Redesigning a nanobody against a toxin from Spirosomataceae

The target is a toxin from Spirosomataceae, possibly shown here as one domain of the full protein. The binder is a nanobody, and both chains are numbered sequentially from their first residue.

Target sequence: MYELRVTQSAIQDITEILIYTLLEFGENQSKKYENQIDEHIRSIGINPFIGHSRIDIPKECLALPFGGHVLVYKIENSTIFILRVLNQRMDFLNLF

Starting nanobody, the first incumbent: QVQLQESGGGLVQAGGSLRLSCAASGTISSIKSMGWYRQAPGKEREFVATIDRGGIRLYADSVKGRFTISRDNAKNTVYLQMNSLKPEDTAVYYCAVSTGGFLPVILKYVYWGQGTQVTVSS

In silico complex, binder last:
């Protein structure tokens, strides 16, 4: 089992997504999306190679899309670093 | 609803260790994760670590493998083992439990402890 770490940027990303969803779509939708985020993070922890490389993120990183967002993470040894959770419409080249 | 009892803080020299614990009582069947945040003077409260009911652990990168979270499901108690402590770890540490998800990021789904002071002297 891999150790999961999260950056403060990723925590802020998740917080902003869930607050927005709560305010715009209500409690049920916010809980549903929170469950999606949780399940994708758990899935990365079980098998970190379910994400894929992309030309617009660093070469050591993997991307796992879900909903309208992308989890960006990397693996070093037995540790997975959750780096960002980004809207898939963003220009990733300028974020890293 | 959910009540939290924290313990284990104190004063320790740099390089030392402390173990925090937090026991939950009340409506505990709804708890999805338990964990720790901390707040240093003049700073915002920041995530430290969380563990879900299934035992998956998530850590802030800032604690770099120095901290270990664990859970005793029978006692509904979460522990934070803090090793190799540094002066920058000085903060009030808050137990946090979430009924909403893995991270306690939506405040209405989060129950907070009263906090325990950890002071690391150089």
């Amino acid at each position: 089992m891999y150790e999961l770490r999260v950056t403060q940027s990723a925590i802020q990303d998740i917080t902003e997504i869930l607050i927005y969803t709560l305010l715009e779509f209500g409690e049920n939708q916010s809980k549903k999306y929170e469950n999606q985020i949780d399940e994708h993070i758990r899935s990365i922890g079980i098998n970190p190679f379910i994400g894929h490389s992309r030309i617009d993120i660093p070469k050591e990183c993997l991307a796992l899309p879900f909903g309208g967002h992308v989890l960006v993470y990397k693996i070093e040894n037995s540790t997975i670093f959750i780096l960002r959770v980004l809207n898939q419409r963003m220009d990733f080249l300028n974020l890293f | 609803q959910v009540q939290l009892q924290e313990s284990g803080g104190g004063l320790v020299q740099a390089g030392g260790s402390l173990r925090l614990s937090c026991a939950a009582s009340g409506t505990i069947s709804s708890i999805k994760s338990m964990g720790w945040y901390r707040q240093a003077p003049g700073k915002e409260r920041e995530f430290v670590a969380t563990i879900d009911r299934g035992g998956i652990r998530l850590y802030a990168d800032s604690v770099k493998g120095r901290f270990t979270i664990s859970r005793d499901n029978a006692k509904n108690t979460v522990y934070l083992q803090m090793n190799s402590l540094k002066p920058e770890d000085t903060a009030v540490y808050y137990c946090a439990v979430s009924t909403g998800g893995f991270l306690p990021v939506i405040l209405k789904y989060v129950y907070w402890g009263q906090g325990t002071q950890v002071t690391v002297s150089s």

Structures and outcomes alike are computed: a model's judgement of the interface, not an assay, decides how each mutant compares with the incumbent, and whether any of these nanobodies really binds is unknown.

1. The first mutant carries Lys32→Val, in CDR1 of the binder. In the incumbent, Lys32 only grazes the target, near Asn35. Assuming the binder acquires this change, the complex with the target is predicted to be about as stable as before, so the incumbent stays. Val32 makes an equally marginal approach, now to target Arg42, and binder Tyr109 no longer packs against target Lys31. Position 32 seems to sit at the margin of the interface, where swapping a charged side chain for a small nonpolar one has little to act on.

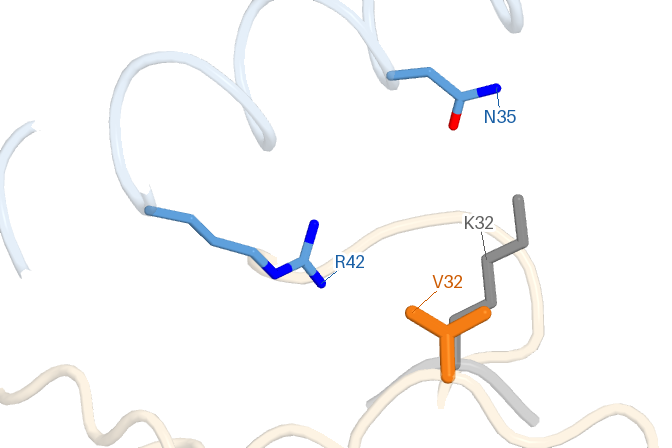
Close-up of Lys32→Val, with the old side chain in gray, the new one in orange and target residues Asn35 and Arg42 in blue. The close-ups each come from a single predicted structure, whose polar contacts are dashed; the text goes by what most predictions agree on, which may be fewer bonds.

2. Next comes Leu103→Ile, in CDR3. Leu103 lies close to target Ile14 and Glu34 without settling firmly on either. By the model's reckoning, the change appears to be neutral for binding, and the incumbent is kept. Ile103 stays near the same two residues and also comes near Asp38. The two side chains are isomers, equally nonpolar and similar in bulk, which probably explains why so little changes.

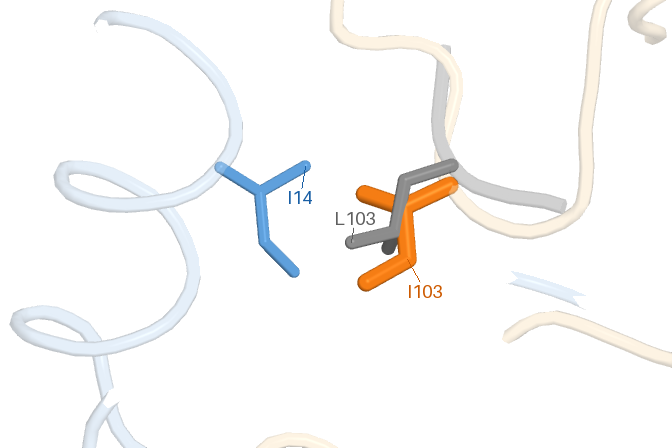
Close-up of Leu103→Ile beside target residue Ile14.

3. This mutant combines Tyr59→Trp in CDR2 with Val105→Ser + Tyr109→Met in CDR3. Tyr59 packs against target Glu3 and pairs backbone to backbone with Leu4 and Val6; Val105 packs against Thr15; Tyr109 hydrogen-bonds to Glu27 and packs against Glu27 and Lys31. The predicted affinity of the triple mutant trails that of the incumbent, which is retained. Trp59 keeps the backbone pairing, hydrogen-bonds to Glu3 and adds Arg5, while Ser105 hydrogen-bonds to Glu34. Met109, however, holds nothing steadily. The binder also shifts: Leu103 gains Ile37 and Asp38, and Lys108 packs against Glu34, but Lys108 loses its salt bridge with Glu27, Gly101 its backbone hydrogen bond to Glu34, and Ile106 its packing on Leu18. The loss of both polar links to Glu27 may weigh most, though the three changes cannot be separated.

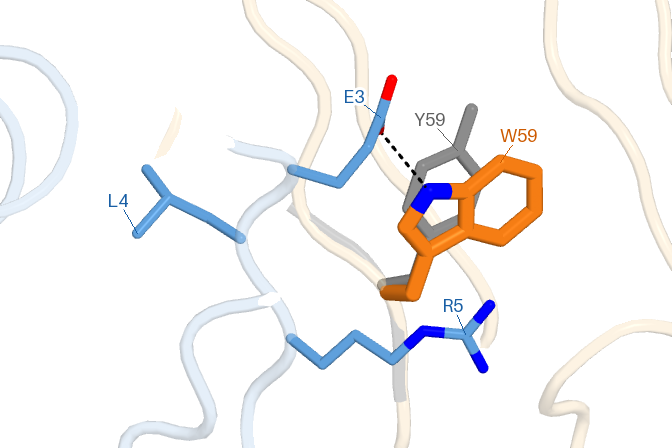
Close-up of Tyr59→Trp with target residues Glu3, Leu4 and Arg5.

4. Position 109 is now changed alone, Tyr109→Arg. The incumbent's Tyr109 has the hydrogen bond to target Glu27 and the packing on Glu27 and Lys31 just described. With Arg109 in place, binding is predicted to improve over the incumbent, and this mutant takes its place. Arg109 forms salt bridges with both Glu27 and Glu34, hydrogen-bonds to Ser30 and packs against Ser30 and Lys31. Elsewhere, Val105 gains Ile14, while Gly101 loses its backbone hydrogen bond to Glu34. The likely reason is charge: a positive side chain suits a spot between two target acids.

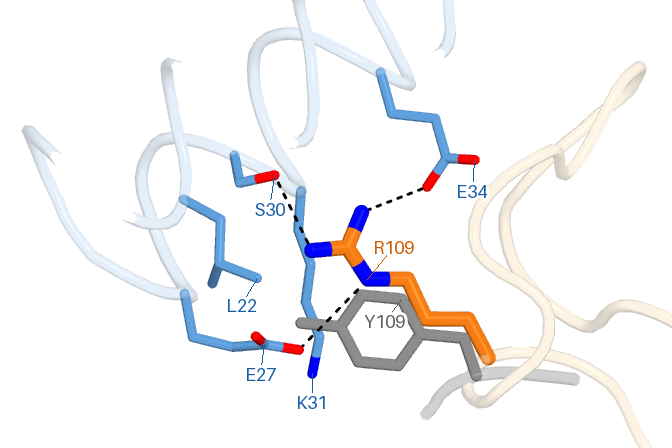
Close-up of Tyr109→Arg with target residues Leu22, Glu27, Ser30, Lys31 and Glu34.

5. Three changes arrive together: Asp52→Glu in CDR2, and Phe102→Met + Leu103→Ala in CDR3. Asp52 has a salt bridge with target Arg42. Phe102 packs against Asp38 and Ile41, and the backbones of both 102 and 103 hydrogen-bond to Asp38. Following these changes, the binder is expected to bind the target less tightly, and the incumbent stays. Glu52 preserves the salt bridge, and both backbone hydrogen bonds survive. Met102 packs against Ile41 and Arg42 instead of Asp38, and Ala103 packs against Glu34. Away from the changes, Ile106 loses Leu18 and Arg109 loses its salt bridge with Glu27. That lost charge pairing may contribute, but the trio leaves the blame undivided.

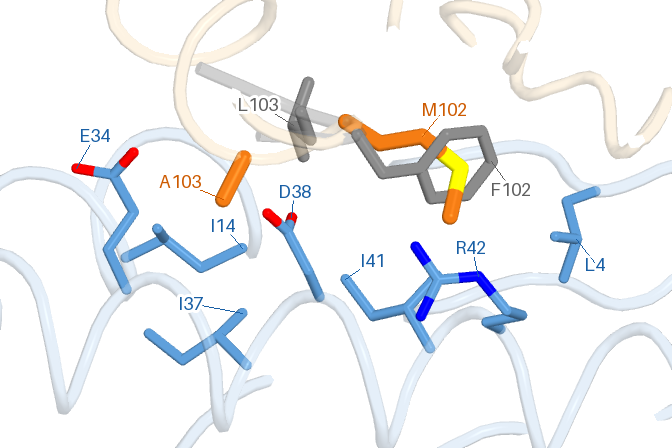
Close-up of Phe102→Met and Leu103→Ala with target residues Leu4, Ile14, Glu34, Ile37, Asp38, Ile41 and Arg42.

6. This mutant has Ile56→Glu in CDR2 and Gly101→Asn + Arg109→Leu in CDR3. Ile56 packs against target Arg42 and Ile46, Gly101 just reaches Asp38, and Arg109 holds the salt bridges with Glu27 and Glu34. Assuming the binder acquires all three, the complex is predicted to be far less stable, and the incumbent is unchanged. The model cannot place this mutant reliably, so its new contacts cannot be read. Leu109 has no charge with which to answer the two glutamates, a plausible part of the damage, though not one isolated here.

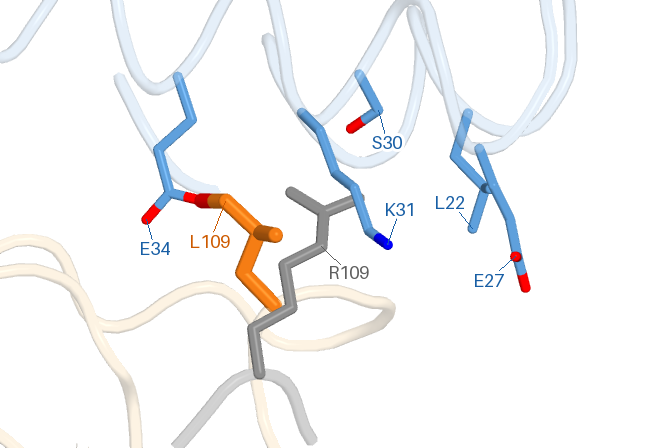
Close-up of Arg109→Leu with target residues Leu22, Glu27, Ser30, Lys31 and Glu34.

7. Here Arg57→Asn in CDR2 joins Gly100→Phe + Gly101→Ser in CDR3. All three original residues touch the target only lightly: Arg57 near Leu4, Gly100 near Asn35 and Asp38, Gly101 near Asp38. In the model's view, the combination appears to compromise binding severely, so the incumbent is kept. Again the predicted placement is too uncertain to support a list of contacts. Phe is far bulkier than Gly, and crowding at position 100 is one possible cause, but the mutant does not single it out.

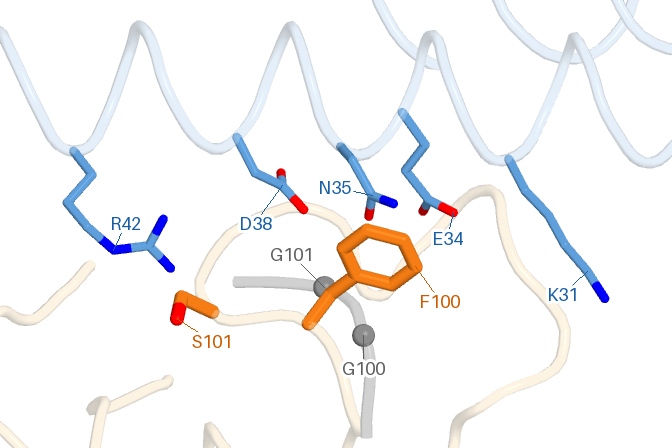
Close-up of Gly100→Phe and Gly101→Ser laid onto the earlier design's pose, with target residues Lys31, Glu34, Asn35, Asp38 and Arg42.

8. Position 56 is revisited alone with Ile56→Phe. The incumbent's Ile56 packs against target Arg42 and Ile46. The affinity predicted for Phe56 exceeds that of the incumbent, and the mutant is carried forward. Phe56 packs against Leu4, Ile41, Arg42 and Gly45, giving up Ile46, and the backbone of Phe47 now hydrogen-bonds to Gln8. There are small costs: Phe102 loses Ile41 and Val105 loses Ile14. A larger nonpolar side chain probably covers more of this mostly nonpolar patch.

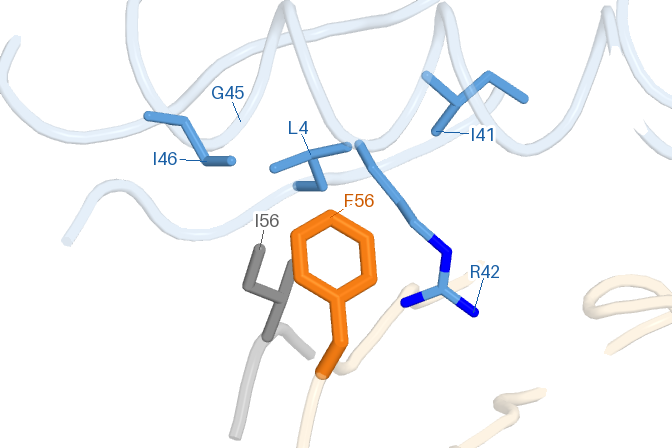
Close-up of Ile56→Phe with target residues Leu4, Ile41, Arg42, Gly45 and Ile46.

9. The same position then receives Phe56→Tyr, which amounts to adding one hydroxyl group. Phe56 packs against target Leu4, Ile41, Arg42 and Gly45. Binding is predicted to deteriorate sharply versus the incumbent, and Phe56 remains. Tyr56 still packs against Leu4 and Arg42 and picks up Met1, but loses Ile41 and Gly45. The added polar group may be unwelcome in nonpolar surroundings, although the contacts alone do not account for so large a drop.

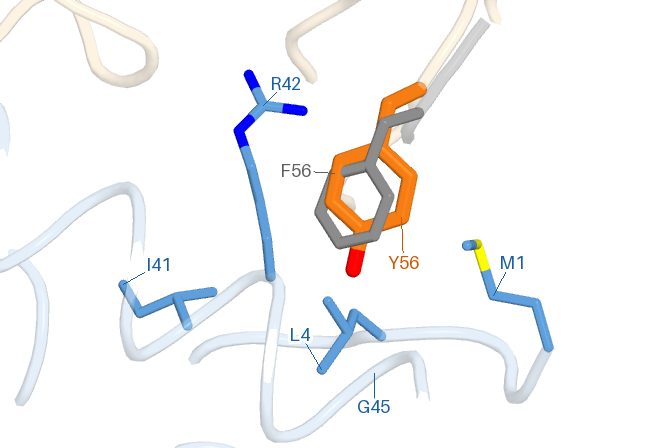
Close-up of Phe56→Tyr with target residues Met1, Leu4, Ile41, Arg42 and Gly45.

10. A further aromatic replacement, Phe56→Trp, comes with Gly101→Tyr + Phe102→Tyr in CDR3. Phe56 has the contacts just listed, Gly101 lies near target Glu34 and Asp38, and Phe102 packs against Asp38 while its backbone hydrogen-bonds to the same residue. Following these changes, the binder is expected to bind the target far less tightly, so the incumbent survives. No dependable arrangement of the complex emerges from the model. All three new side chains are larger than the old ones, so crowding is possible, but nothing shows which of them matters.

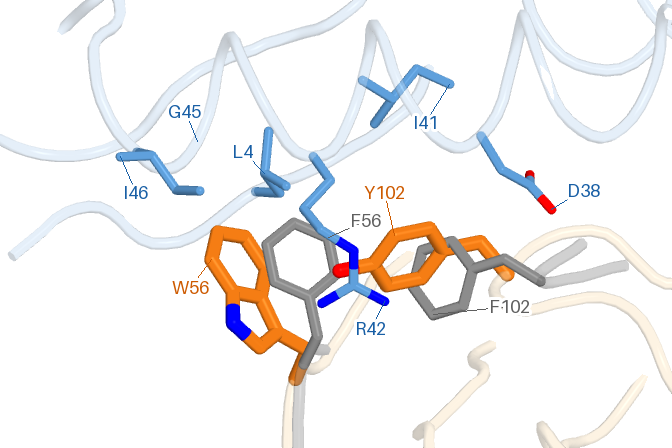
Close-up of Phe56→Trp and Phe102→Tyr with target residues Leu4, Asp38, Ile41, Arg42, Gly45 and Ile46.

11. Leu58→Lys is a single change in CDR2. Leu58 packs against target Leu4, Arg5 and Val6. Assuming the binder acquires Lys58, the complex is predicted to be far less stable, and the incumbent is retained. The mutant's contacts cannot be trusted enough to describe. The probable reason is that Lys brings a positive charge to a place lined by two nonpolar residues and an arginine that is itself positive.

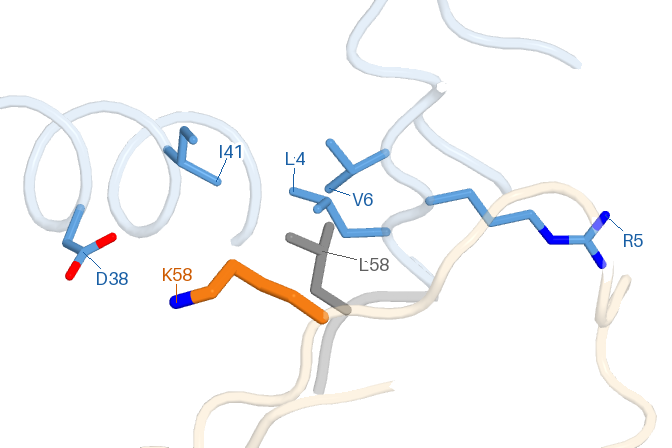
Close-up of Leu58→Lys with target residues Leu4, Arg5, Val6, Asp38 and Ile41.

12. In CDR3, Gly100→Ser is tried on its own. Gly100 passes near target Glu34 and Asn35 without a firm contact. The change appears to be neutral for predicted binding, and the incumbent keeps Gly100. Ser100 does gain a hydrogen bond to Glu34, while Phe56, in CDR2, stops packing against Ile41. The gain and the loss may simply offset each other.

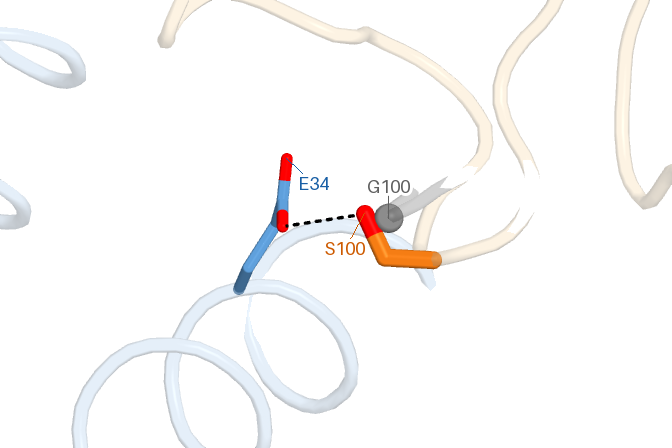
Close-up of Gly100→Ser with target residue Glu34.

13. The next mutant combines Ser29→Asp in CDR1 with Phe102→Leu + Ile106→Val in CDR3. Ser29 has no steady contact with the target, Phe102 packs against Asp38 and hydrogen-bonds to it through its backbone, and Ile106 packs against Leu18. The predicted affinity of this trio exceeds that of the incumbent, and all three changes are carried forward. Yet the contacts hardly move: Leu102 and Val106 repeat those of their predecessors, Asp29 still touches nothing steadily, Lys108 gains Leu22 and Phe56 loses Gly45. These contacts do not explain the gain, and no single change can claim it.

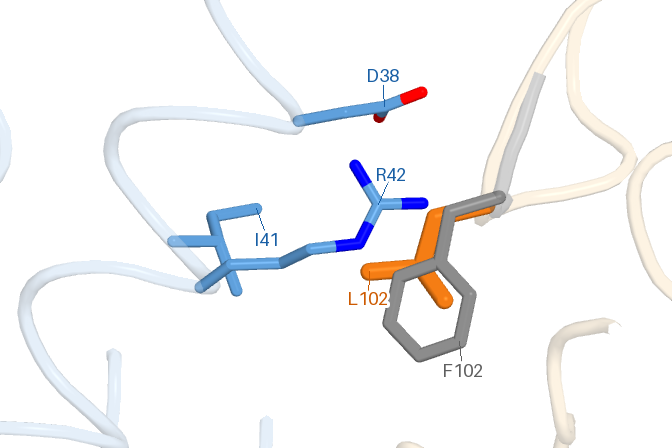
Close-up of Phe102→Leu with target residues Asp38, Ile41 and Arg42.

14. Asp52→Leu in CDR2 is now joined by Pro104→Ala + Lys108→Gly in CDR3. Asp52 holds the salt bridge with target Arg42, Lys108 has one with Glu27 and packs against Glu27 and Leu22, and Pro104 has no steady contact. With these changes, binding is predicted to improve over the incumbent, and the mutant replaces it. This is surprising on its face, since both salt bridges vanish: Leu52 only skims Arg42, Ala104 comes near Glu34, and Gly108 touches nothing steadily. Phe47 and Gly101 each lose a backbone hydrogen bond, and Phe56 exchanges Ile41 for Gly45. In return, Leu103 packs against Ile14 and binder Asp61 forms a salt bridge with target Arg5. That new charge pairing may offset part of the loss, but the contacts do not fully explain the result.

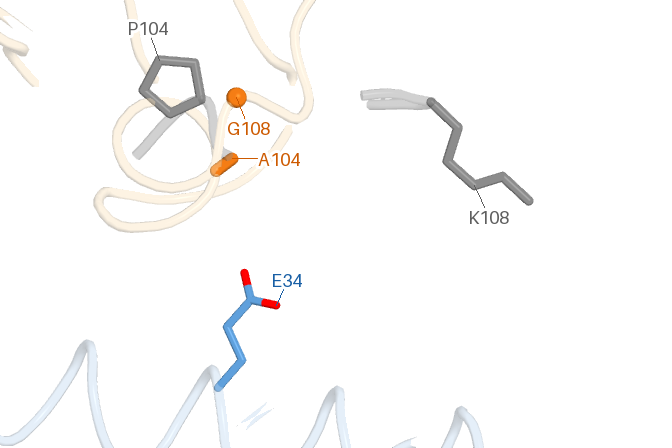
Close-up of Lys108→Gly and Pro104→Ala, with the old binder laid onto the new pose and target residue Glu34 drawn.

15. Leu102→Arg is a single change in CDR3. Leu102 packs against target Ile41, and its backbone hydrogen-bonds to Asp38. Following this change, the binder is expected to bind the target far less tightly, and the incumbent stands. The model gives no reliable placement from which to read Arg102's contacts. A charged side chain is a poor replacement for a nonpolar one packed against an isoleucine, which is the likely problem, even with an acidic residue nearby.

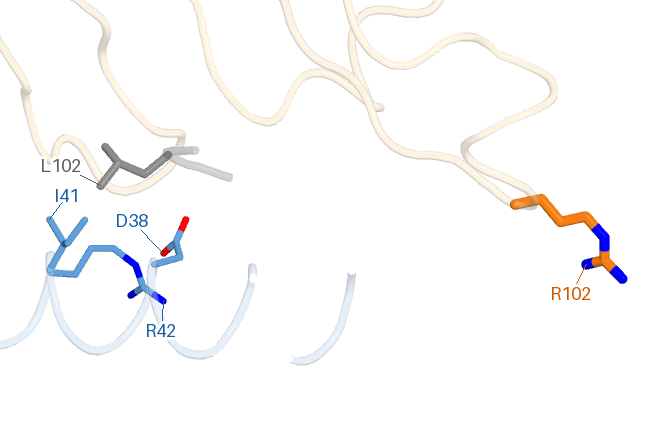
Close-up of Leu102→Arg laid onto the earlier design's pose, with target residues Asp38, Ile41 and Arg42.

16. The last mutant has Tyr59→Asp in CDR2 and Leu103→Tyr + Leu107→Ala in CDR3. Tyr59 packs against target Glu3 and pairs with the backbones of Leu4 and Val6. Leu103 packs against Ile14, Glu34, Ile37 and Asp38, with a backbone hydrogen bond to Asp38, and Leu107 packs against Thr15. The model suggests that this combination severely compromises binding, so the incumbent is not replaced. Asp59 keeps the backbone pairing but loses Glu3; Tyr103 packs against Ile14, Asp38 and Ile41 and hydrogen-bonds to Asp38; Ala107 has no steady contact. The binder shifts, gaining a salt bridge from Lys32 to Asp38, a backbone hydrogen bond from Phe47 to Gln8, and packing of Phe56 on Ile41. It loses the Asp61 salt bridge with Arg5, the Leu102 backbone hydrogen bond and the packing of Val106 on Ile11. Placing a negative Asp near Glu3 may hurt, but the three effects remain entangled.

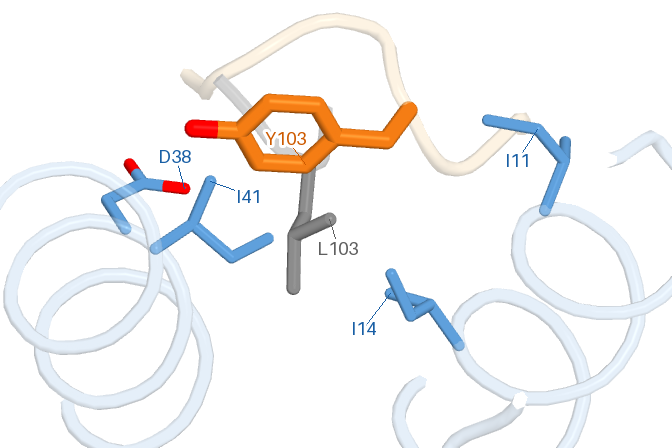
Close-up of Leu103→Tyr, with the old binder laid onto the new pose and target residues Ile11, Ile14, Asp38 and Ile41 drawn.

The overall best is therefore the mutant from paragraph 14, which is predicted to bind far better than the starting nanobody. It differs from the start by Ser29→Asp, Asp52→Leu, Ile56→Phe, Phe102→Leu, Pro104→Ala, Ile106→Val, Lys108→Gly and Tyr109→Arg.

Final nanobody: QVQLQESGGGLVQAGGSLRLSCAASGTIDSIKSMGWYRQAPGKEREFVATILRGGFRLYADSVKGRFTISRDNAKNTVYLQMNSLKPEDTAVYYCAVSTGGLLAVVLGRVYWGQGTQVTVSS

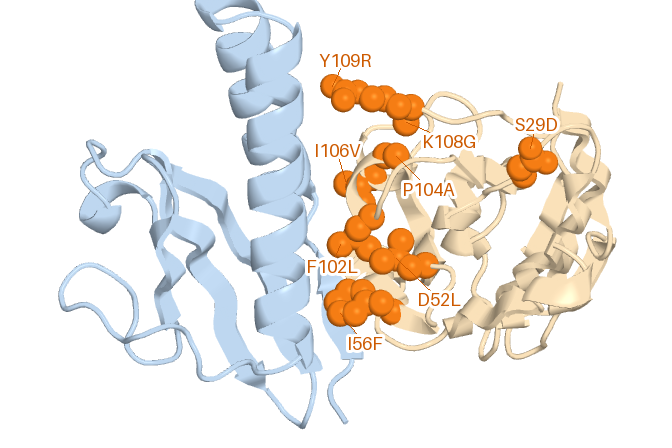
The whole final complex, with the target in pale blue, the binder in pale orange and the side chains that differ from the start shown as orange spheres.

What this target wants from a binder, as far as the predictions go, is a nonpolar core with well-placed charge around it. In CDR2, they favor Phe at 56, against Leu4, Arg42 and Gly45: it does better than Ile, and even Tyr is costly. Glu and Trp appear there only in failing combinations. Leu58 should stay nonpolar against Leu4 and Val6, since Lys is strongly disfavored. Tyr59 is best left alone, though its replacements were tried only in company.

In CDR3, the predictions favor a nonpolar residue at 102, near Ile41, and speak clearly against Arg. Leu is in the best design, but its advantage over Phe was never isolated. At 103, Leu and Ile look interchangeable in the setting where they were compared, while Ala and Tyr occur only in losing combinations. Arg109 is the clearest charged contribution, facing Glu34 and, in some of the models, Glu27 as well.

Not every salt bridge is worth defending: those from Asp52 and Lys108 disappear together in a mutant that is predicted to improve. The edge of the site is more forgiving, with Val accepted at 32 and Ser at 100. Larger residues at 100 and any replacement of Gly101 call for caution, because they appear only in mutants that fare far worse, always alongside other changes.